The binder covered a patch of the target, a helix-turn-helix protein, where strands, helical segments and loops brought aromatic side chains together with charged and polar ones.

Target sequence: MSGDNGEDEIDGPGMNVRVKEFLFRSRTAPTRATTQATHVRDRKFNGSTKAMAAAYGVTPRTVSRWIDGSRKPVKYADRLQRDATEVQTTPRGRERRAREMEARGDRSGIGARVGRAHTFQVRGSDAVRARDIYLDLTGAQVAALARATEESEVQGIIKQALADNFNGGSVYGGFSADDFEFDIDDVDYSGS

Starting 85-residue minibinder: KKELNSSNYKEFAEALNKFFPEAKSYDSEERIKDLADYISENFSPEGPEFKRLLDQLREAPKEYTLKEAVLELHFAAQEYARENQ

Co-folded model of the target and the binder:
Amino acid sequence: MSGDNGEDEIDGPGMNVRVKEFLFRSRTAPTRATTQATHVRDRKFNGSTKAMAAAYGVTPRTVSRWIDGSRKPVKYADRLQRDATEVQTTPRGRERRAREMEARGDRSGIGARVGRAHTFQVRGSDAVRARDIYLDLTGAQVAALARATEESEVQGIIKQALADNFNGGSVYGGFSADDFEFDIDDVDYSGS
Amino acid sequence: KKELNSSNYKEFAEALNKFFPEAKSYDSEERIKDLADYISENFSPEGPEFKRLLDQLREAPKEYTLKEAVLELHFAAQEYARENQ
């Protein structure tokens, strides 16, 4: 019923939301729908009720009613929550966090468990075993994650971290980021 | 011979990468058997899953590309090292 179409364009940052929540733990997204709608209008749509309404596929009156509380955004509640979470991280805040992570050098103290990771098929139709892979991320890798704004960027960063892990700094390393496939929602971050 | 653990996993990974080919001429049954022999000669792989993998690489190398064989050995070693830290 709800959340199954035009919302997918906005759902792309779902993996960004998960990694953003980890990297920016001191920020709490608003839980009240009125506050969520106000923040999304003001920070994502530059105060334009009309632009927000167009993006959500609703009328401007509907958005106004979300904001004043006279209508609950039942169908759009999950999307509104995700958008309100996303606008918590400003470009300046992301850059500040990234520089903090870069300063940690080769050992960030942050790890990632990449669930059910596997290689691309390299022979016929045989299944490739999926495995949990544990990574110790560098400061540069975490900084890139902090700067990322798109799902594809986060996935590319983790894919390259996997390749770097298995290449081990060897002159013979032959793995590339494209050798790995995983569900970005199965990546768990740890550390501080 | 060295027992695999969390302290020497990087050395094991580096040893595997010495066999990873860049050119087509390196992807062969002989290279996969050489890889399995090298690991058996230079490390003490414990655990039945790890030993089964080495046996499969020697006995049925056609079931693998060299990239697959190297990756499977990385997975086996990584999992073993975490279990026997």

All structures and outcomes here came from computation, not experiment. Each variant was built on the best design so far, called the template. Residues belong to the binder unless labelled as the target's.

The first variant, p.Glu49Asp/p.His74Leu, was a predicted improvement and became the template. The starting design had no reliable docking arrangement, whereas Leu74 on helix 4 now rested against target Phe166 and Phe175. Asp49 on helix 3 made no lasting contact. Leucine plausibly suited those rings better than the more polar histidine, although neither mutation was tested alone.

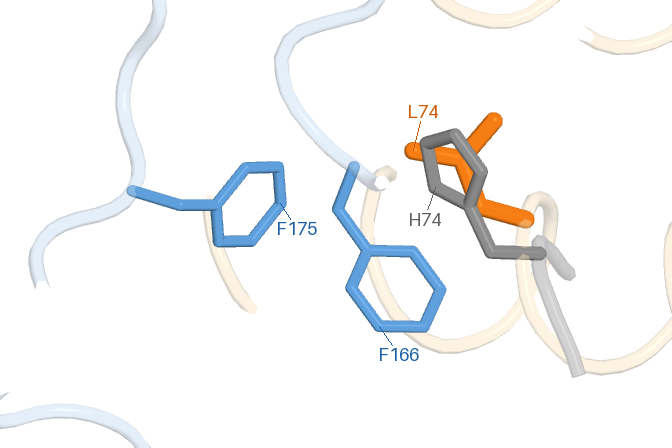
Position 74 in p.His74Leu, with the old side chain gray, the new one orange, and target Phe166 and Phe175 blue. Only one of the repeated predictions is pictured each time, with dashes for its possible hydrogen bonds; the description keeps to bonds found in a majority of the models.

According to the prediction, p.Lys67Tyr/p.Leu74Phe made the binder much worse at holding the target. Lys67 on helix 4 had formed a salt bridge with target Asp179, hydrogen-bonded to the backbone of target Gly174 and lain against target Phe175. The variant could not be placed reliably. Lost charge or extra aromatic bulk could have been responsible.

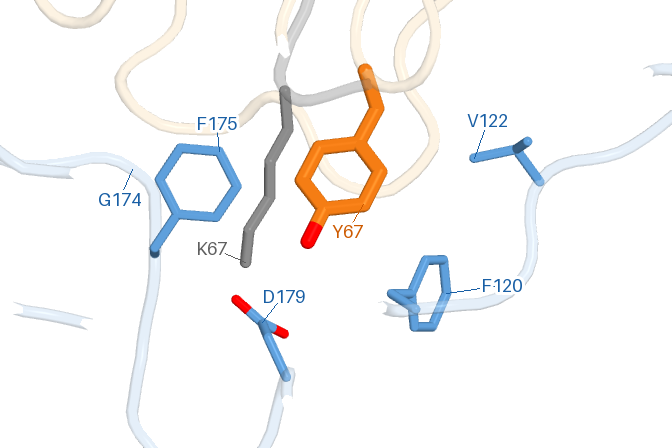
The p.Lys67Tyr site with target Phe120, Gly174, Phe175 and Asp179.

Honestly, the p.Asn17Gln/p.Gln78Asn mutant looked like a step backward in the model. Asn17 on helix 1 had hydrogen-bonded to the target backbone at Phe166, Asn167 and Gly174, and Gln78 on helix 4 to that of target Tyr134. Docking now became uncertain. Both mutations kept the amide but changed its reach by one methylene, which may have misaligned those bonds.

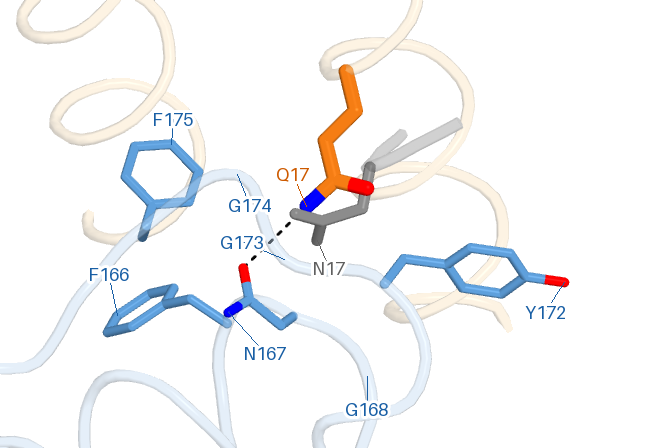
Mutation p.Asn17Gln beside target Phe166, Asn167, Gly174 and Phe175.

Per the model, binding after p.Lys10Leu moved downward. Lys10 on helix 1 had leaned on target Gly168, which leucine only grazed. Elsewhere, Tyr64 gained contact with target Arg129 and Leu71 with target Phe180, but Asn17 lost its packing against target Asn167, and Glu72 its salt bridge to target Arg129. A glycine-rich loop probably offered a branched hydrophobic side chain little to grip.

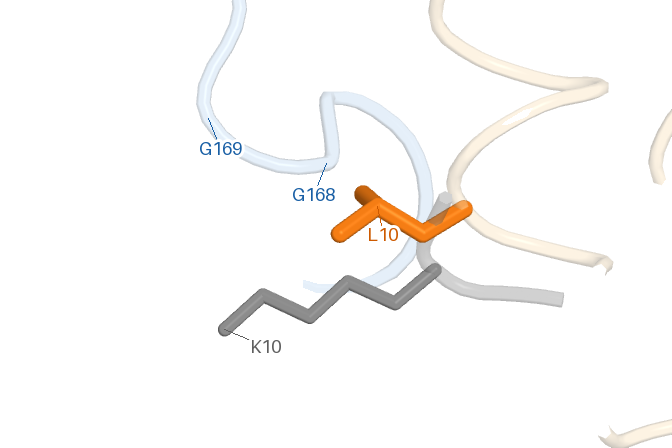
Mutation p.Lys10Leu near target Gly168 and Gly169.

The summary for p.Leu74Glu was a large predicted setback. With the leucine against target Phe166 and Phe175 replaced, no convincing complex emerged. This single mutation suggested that the site needed a nonpolar partner, since burying a carboxylate strips away its water and phenylalanine rings offer little compensation.

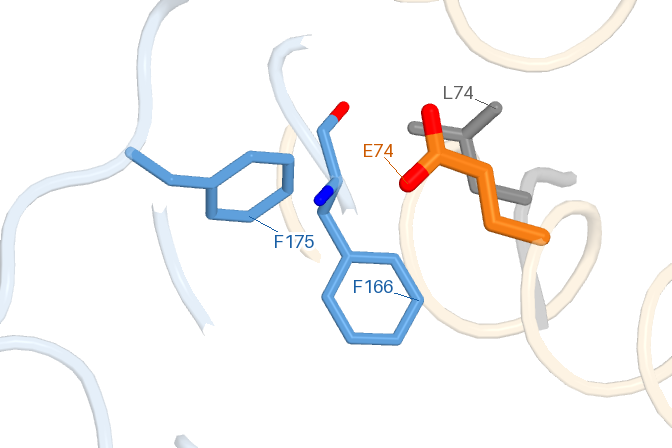
The p.Leu74Glu site with target Phe166 and Phe175.

The prediction had p.Glu68His/p.Glu72Met weakening the binder's hold. On helix 4, Glu68 had touched target Val122, while Glu72 had formed salt bridges with target Arg129 and Arg131. The variant lacked a dependable binding mode. Removing two acids near those arginines likely spoiled the charge match, though their separate shares were unknown.

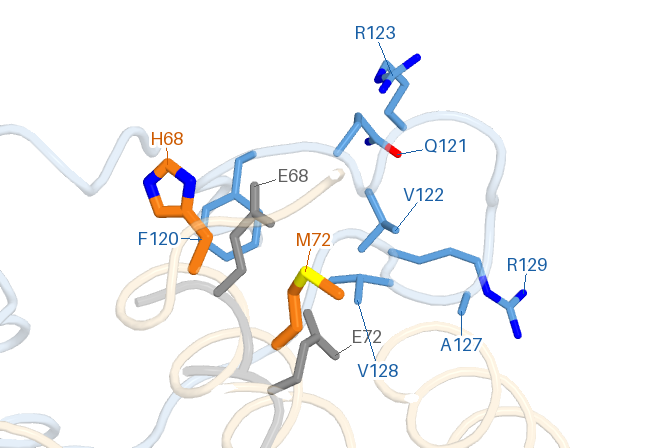
Mutations p.Glu68His/p.Glu72Met with target Val122, Arg123 and Arg129.

The p.Tyr9Gln/p.Asp34Glu mutant looked like an improvement in the model and became the template. Tyr9 on helix 1 had only brushed target Asn165 and Phe166, and Gln9 made no persistent contact. Neither did position 34 on helix 2, before or after. Elsewhere, target Arg129 gained packing from Tyr64 and a salt bridge from Glu68, and Gln78 gained a hydrogen bond to target Asn165. Asn17 lost its bonds to the backbone of target Phe166 and Gly174 and its packing on target Asn167. The binder may have settled differently, but contacts at the mutated sites did not explain the gain.

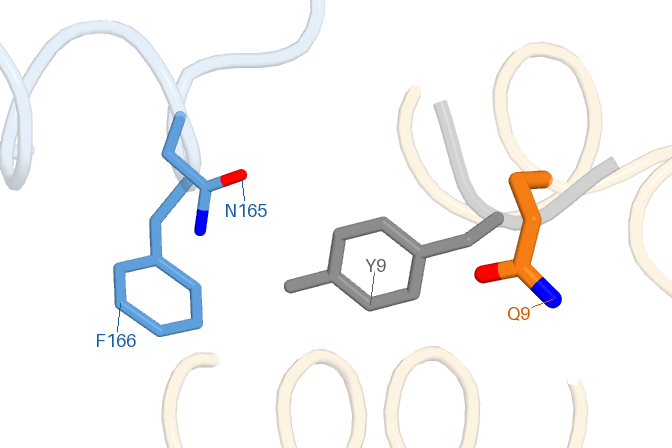
Mutation p.Tyr9Gln alongside target Asn165 and Phe166.

Modelled binding after p.Asn17Gln/p.Arg82Tyr fell sharply relative to the new template. Asn17 had been only skimming the target around Phe166 and Tyr172, while Arg82 on helix 4 had lain against target Tyr134. The variant had no trustworthy placement. A rigid ring may have been a poor substitute for flexible arginine, but the longer amide at 17 could also have contributed.

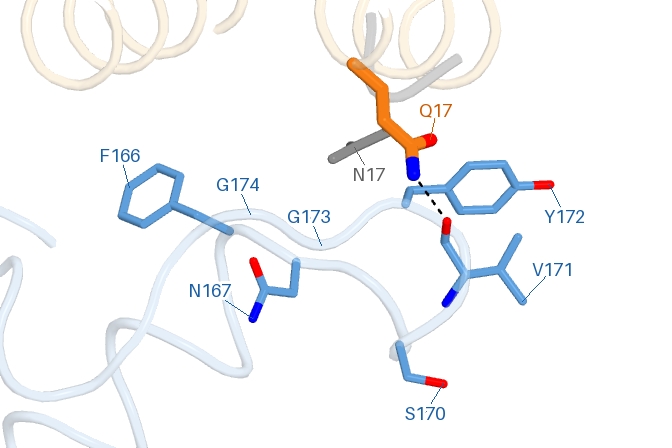
The p.Asn17Gln site with target Phe166, Ser170 and Tyr172.

In short, p.Glu63Met/p.Leu74Phe was a major predicted setback. Glu63, in a loop, had formed a salt bridge with target Arg129, and Leu74 had sat against target Phe166 and Phe175. No clear docking survived. Phe74 had now appeared in two losing variants, hinting at crowding, but each had also removed a salt bridge.

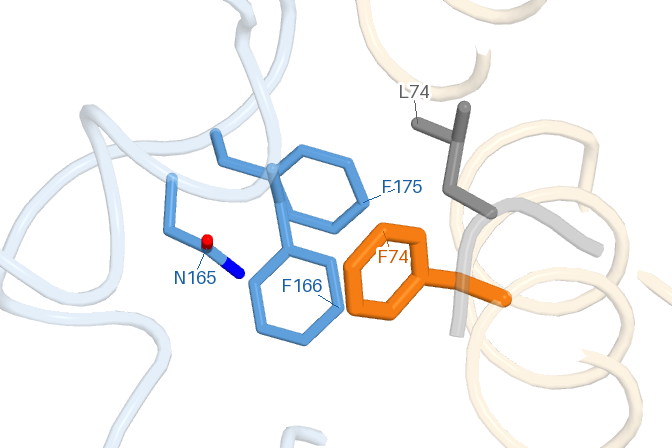
Mutation p.Leu74Phe with target Asn165, Phe166 and Phe175.

According to the prediction, p.Asn17Gln/p.Gln78Asn, repeated on this template, left the binder far worse at holding the target. Asn17 had made only glancing contacts, whereas Gln78 had hydrogen-bonded to target Asn165 and rested on target Phe166. The complex again became uncertain, and position 78 seemed to have had more to lose.

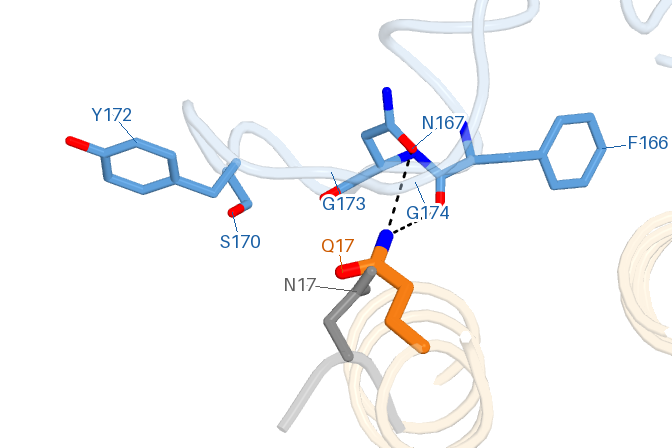
Mutation p.Asn17Gln among target Phe166, Asn167, Tyr172 and Gly174.

Frankly, the p.Lys67Arg/p.Arg82Asn mutant looked like a big step backward in the model. Lys67 had lain against target Phe120 and Phe175 while bonding to target Gly174 and Asp179, and Arg82 had contacted target Tyr134. Despite keeping the charge at 67, the variant found no reliable fit. The broader guanidinium may not have suited that niche, or Asn82 may have been too short.

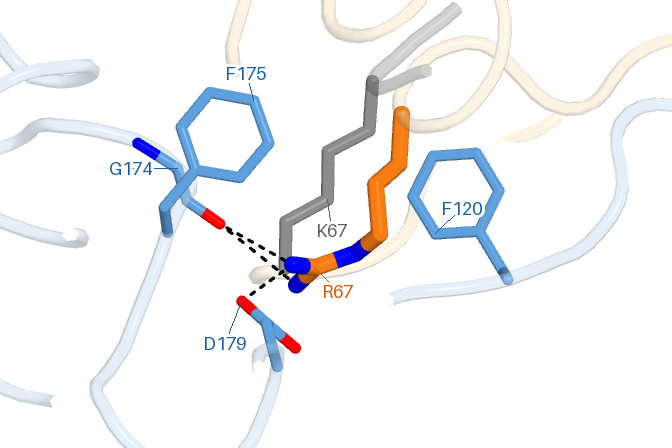
The p.Lys67Arg site with target Phe120, Gly174, Phe175 and Asp179.

Per the model, binding after p.Gln78Asn alone dropped steeply. Glutamine had reached target Asn165 and Phe166, while asparagine left the binder without a credible placement, presumably because its amide fell short. This mutation was therefore enough to account for the paired variant's loss on this template, without showing that Gln17 was harmless.

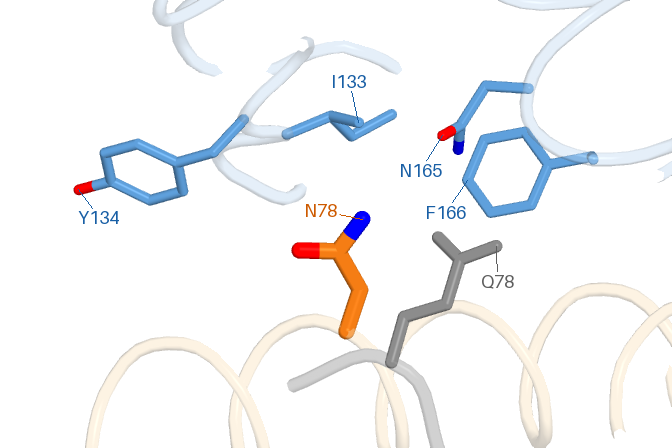
Mutation p.Gln78Asn near target Ile133, Tyr134, Asn165 and Phe166.

The verdict on p.Lys10Arg/p.Leu71Ile was a large predicted setback. Lys10 had scarcely reached target Gly168, but Leu71 on helix 4 had nestled among target Thr119, Phe175 and Phe180. Docking became unreliable. Isoleucine branches nearer the backbone and may have fitted that pocket poorly, although its effect was not separated from that of Arg10.

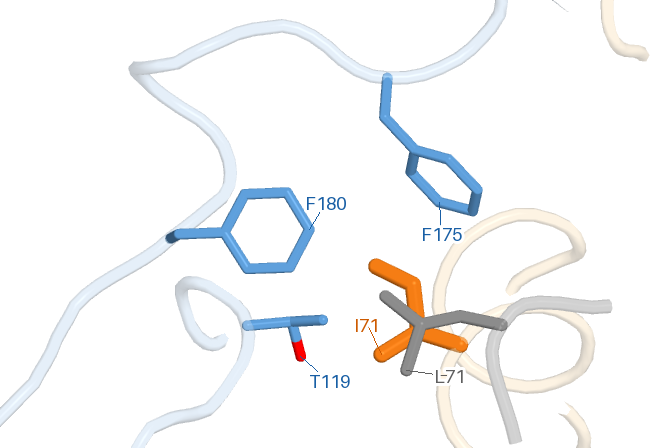
The p.Leu71Ile site with target Thr119, Phe175 and Phe180.

According to the prediction, p.Pro21Gln made the binder far better at holding the target, and it became the template. Pro21 on helix 1 had only grazed target Tyr172. Gln21 lay against that tyrosine and hydrogen-bonded to its backbone. Lys18 also came to rest on it, and Asn17 regained its bond to the backbone of target Phe166. Glutamine offered reach and hydrogen bonding that proline lacked, which probably anchored helix 1 on the target loop.

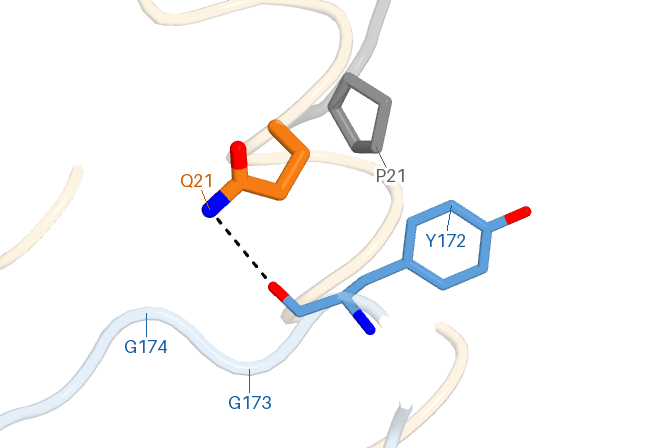
Mutation p.Pro21Gln beside target Tyr172, Gly173 and Gly174.

Honestly, the p.Asn17Gln/p.Phe75Met mutant looked like a long step backward in the model. Gln17 kept the bond to the backbone of target Phe166, but its packing shifted from target Tyr172 and Gly173 to target Ser170 and Phe175. Met75 on helix 4 touched target Arg131, Ile133 and Phe166, just as Phe75 had, and Phe20 gained contact with target Gly174. These contacts did not readily explain so large a loss, though methionine may have filled the site less snugly than a flat ring.

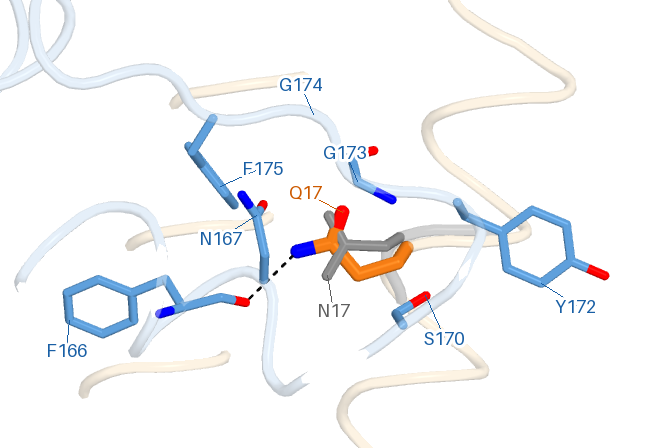
The p.Asn17Gln site with target Phe166, Ser170, Tyr172 and Phe175.

The best design overall carried p.Tyr9Gln/p.Pro21Gln/p.Asp34Glu/p.Glu49Asp/p.His74Leu. It was predicted to bind far better than the start, with a confidently modelled interface.

Final sequence: KKELNSSNQKEFAEALNKFFQEAKSYDSEERIKELADYISENFSPEGPDFKRLLDQLREAPKEYTLKEAVLELLFAAQEYARENQ

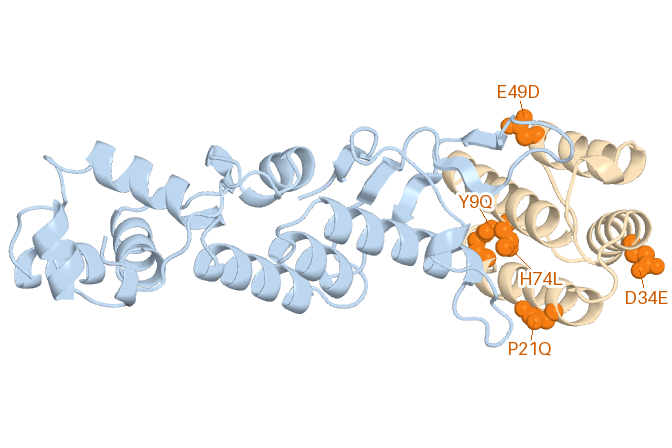
The final complex, with the target pale blue, the binder pale orange and side chains differing from the start as orange spheres.

For this target, the predictions favored a hydrophobic face on helix 4, with Val70, Leu71, Leu74 and Phe75 covering the target's aromatic cluster around Phe166 and Phe175. They favored matching charges at its rim: Lys67 for target Asp179, and Glu68 and Glu72 for target Arg129 and Arg131. At one end of this face, Glu63 and Tyr64 made backbone hydrogen bonds to target Arg129 and Arg123, and at the other, Arg82 rested on target Tyr134. Amides of suitable length completed the interface, with glutamine at 78 for target Asn165, glutamine at 21 for target Tyr172 and, less certainly, asparagine at 17.

The clearest things to avoid were glutamate at 74, a shorter amide at 78, leucine at 10 and proline at 21. Removing rim charges or reshaping the side chains at 67, 71, 74, 75 and 82 was also disfavored, though that evidence came from paired mutations.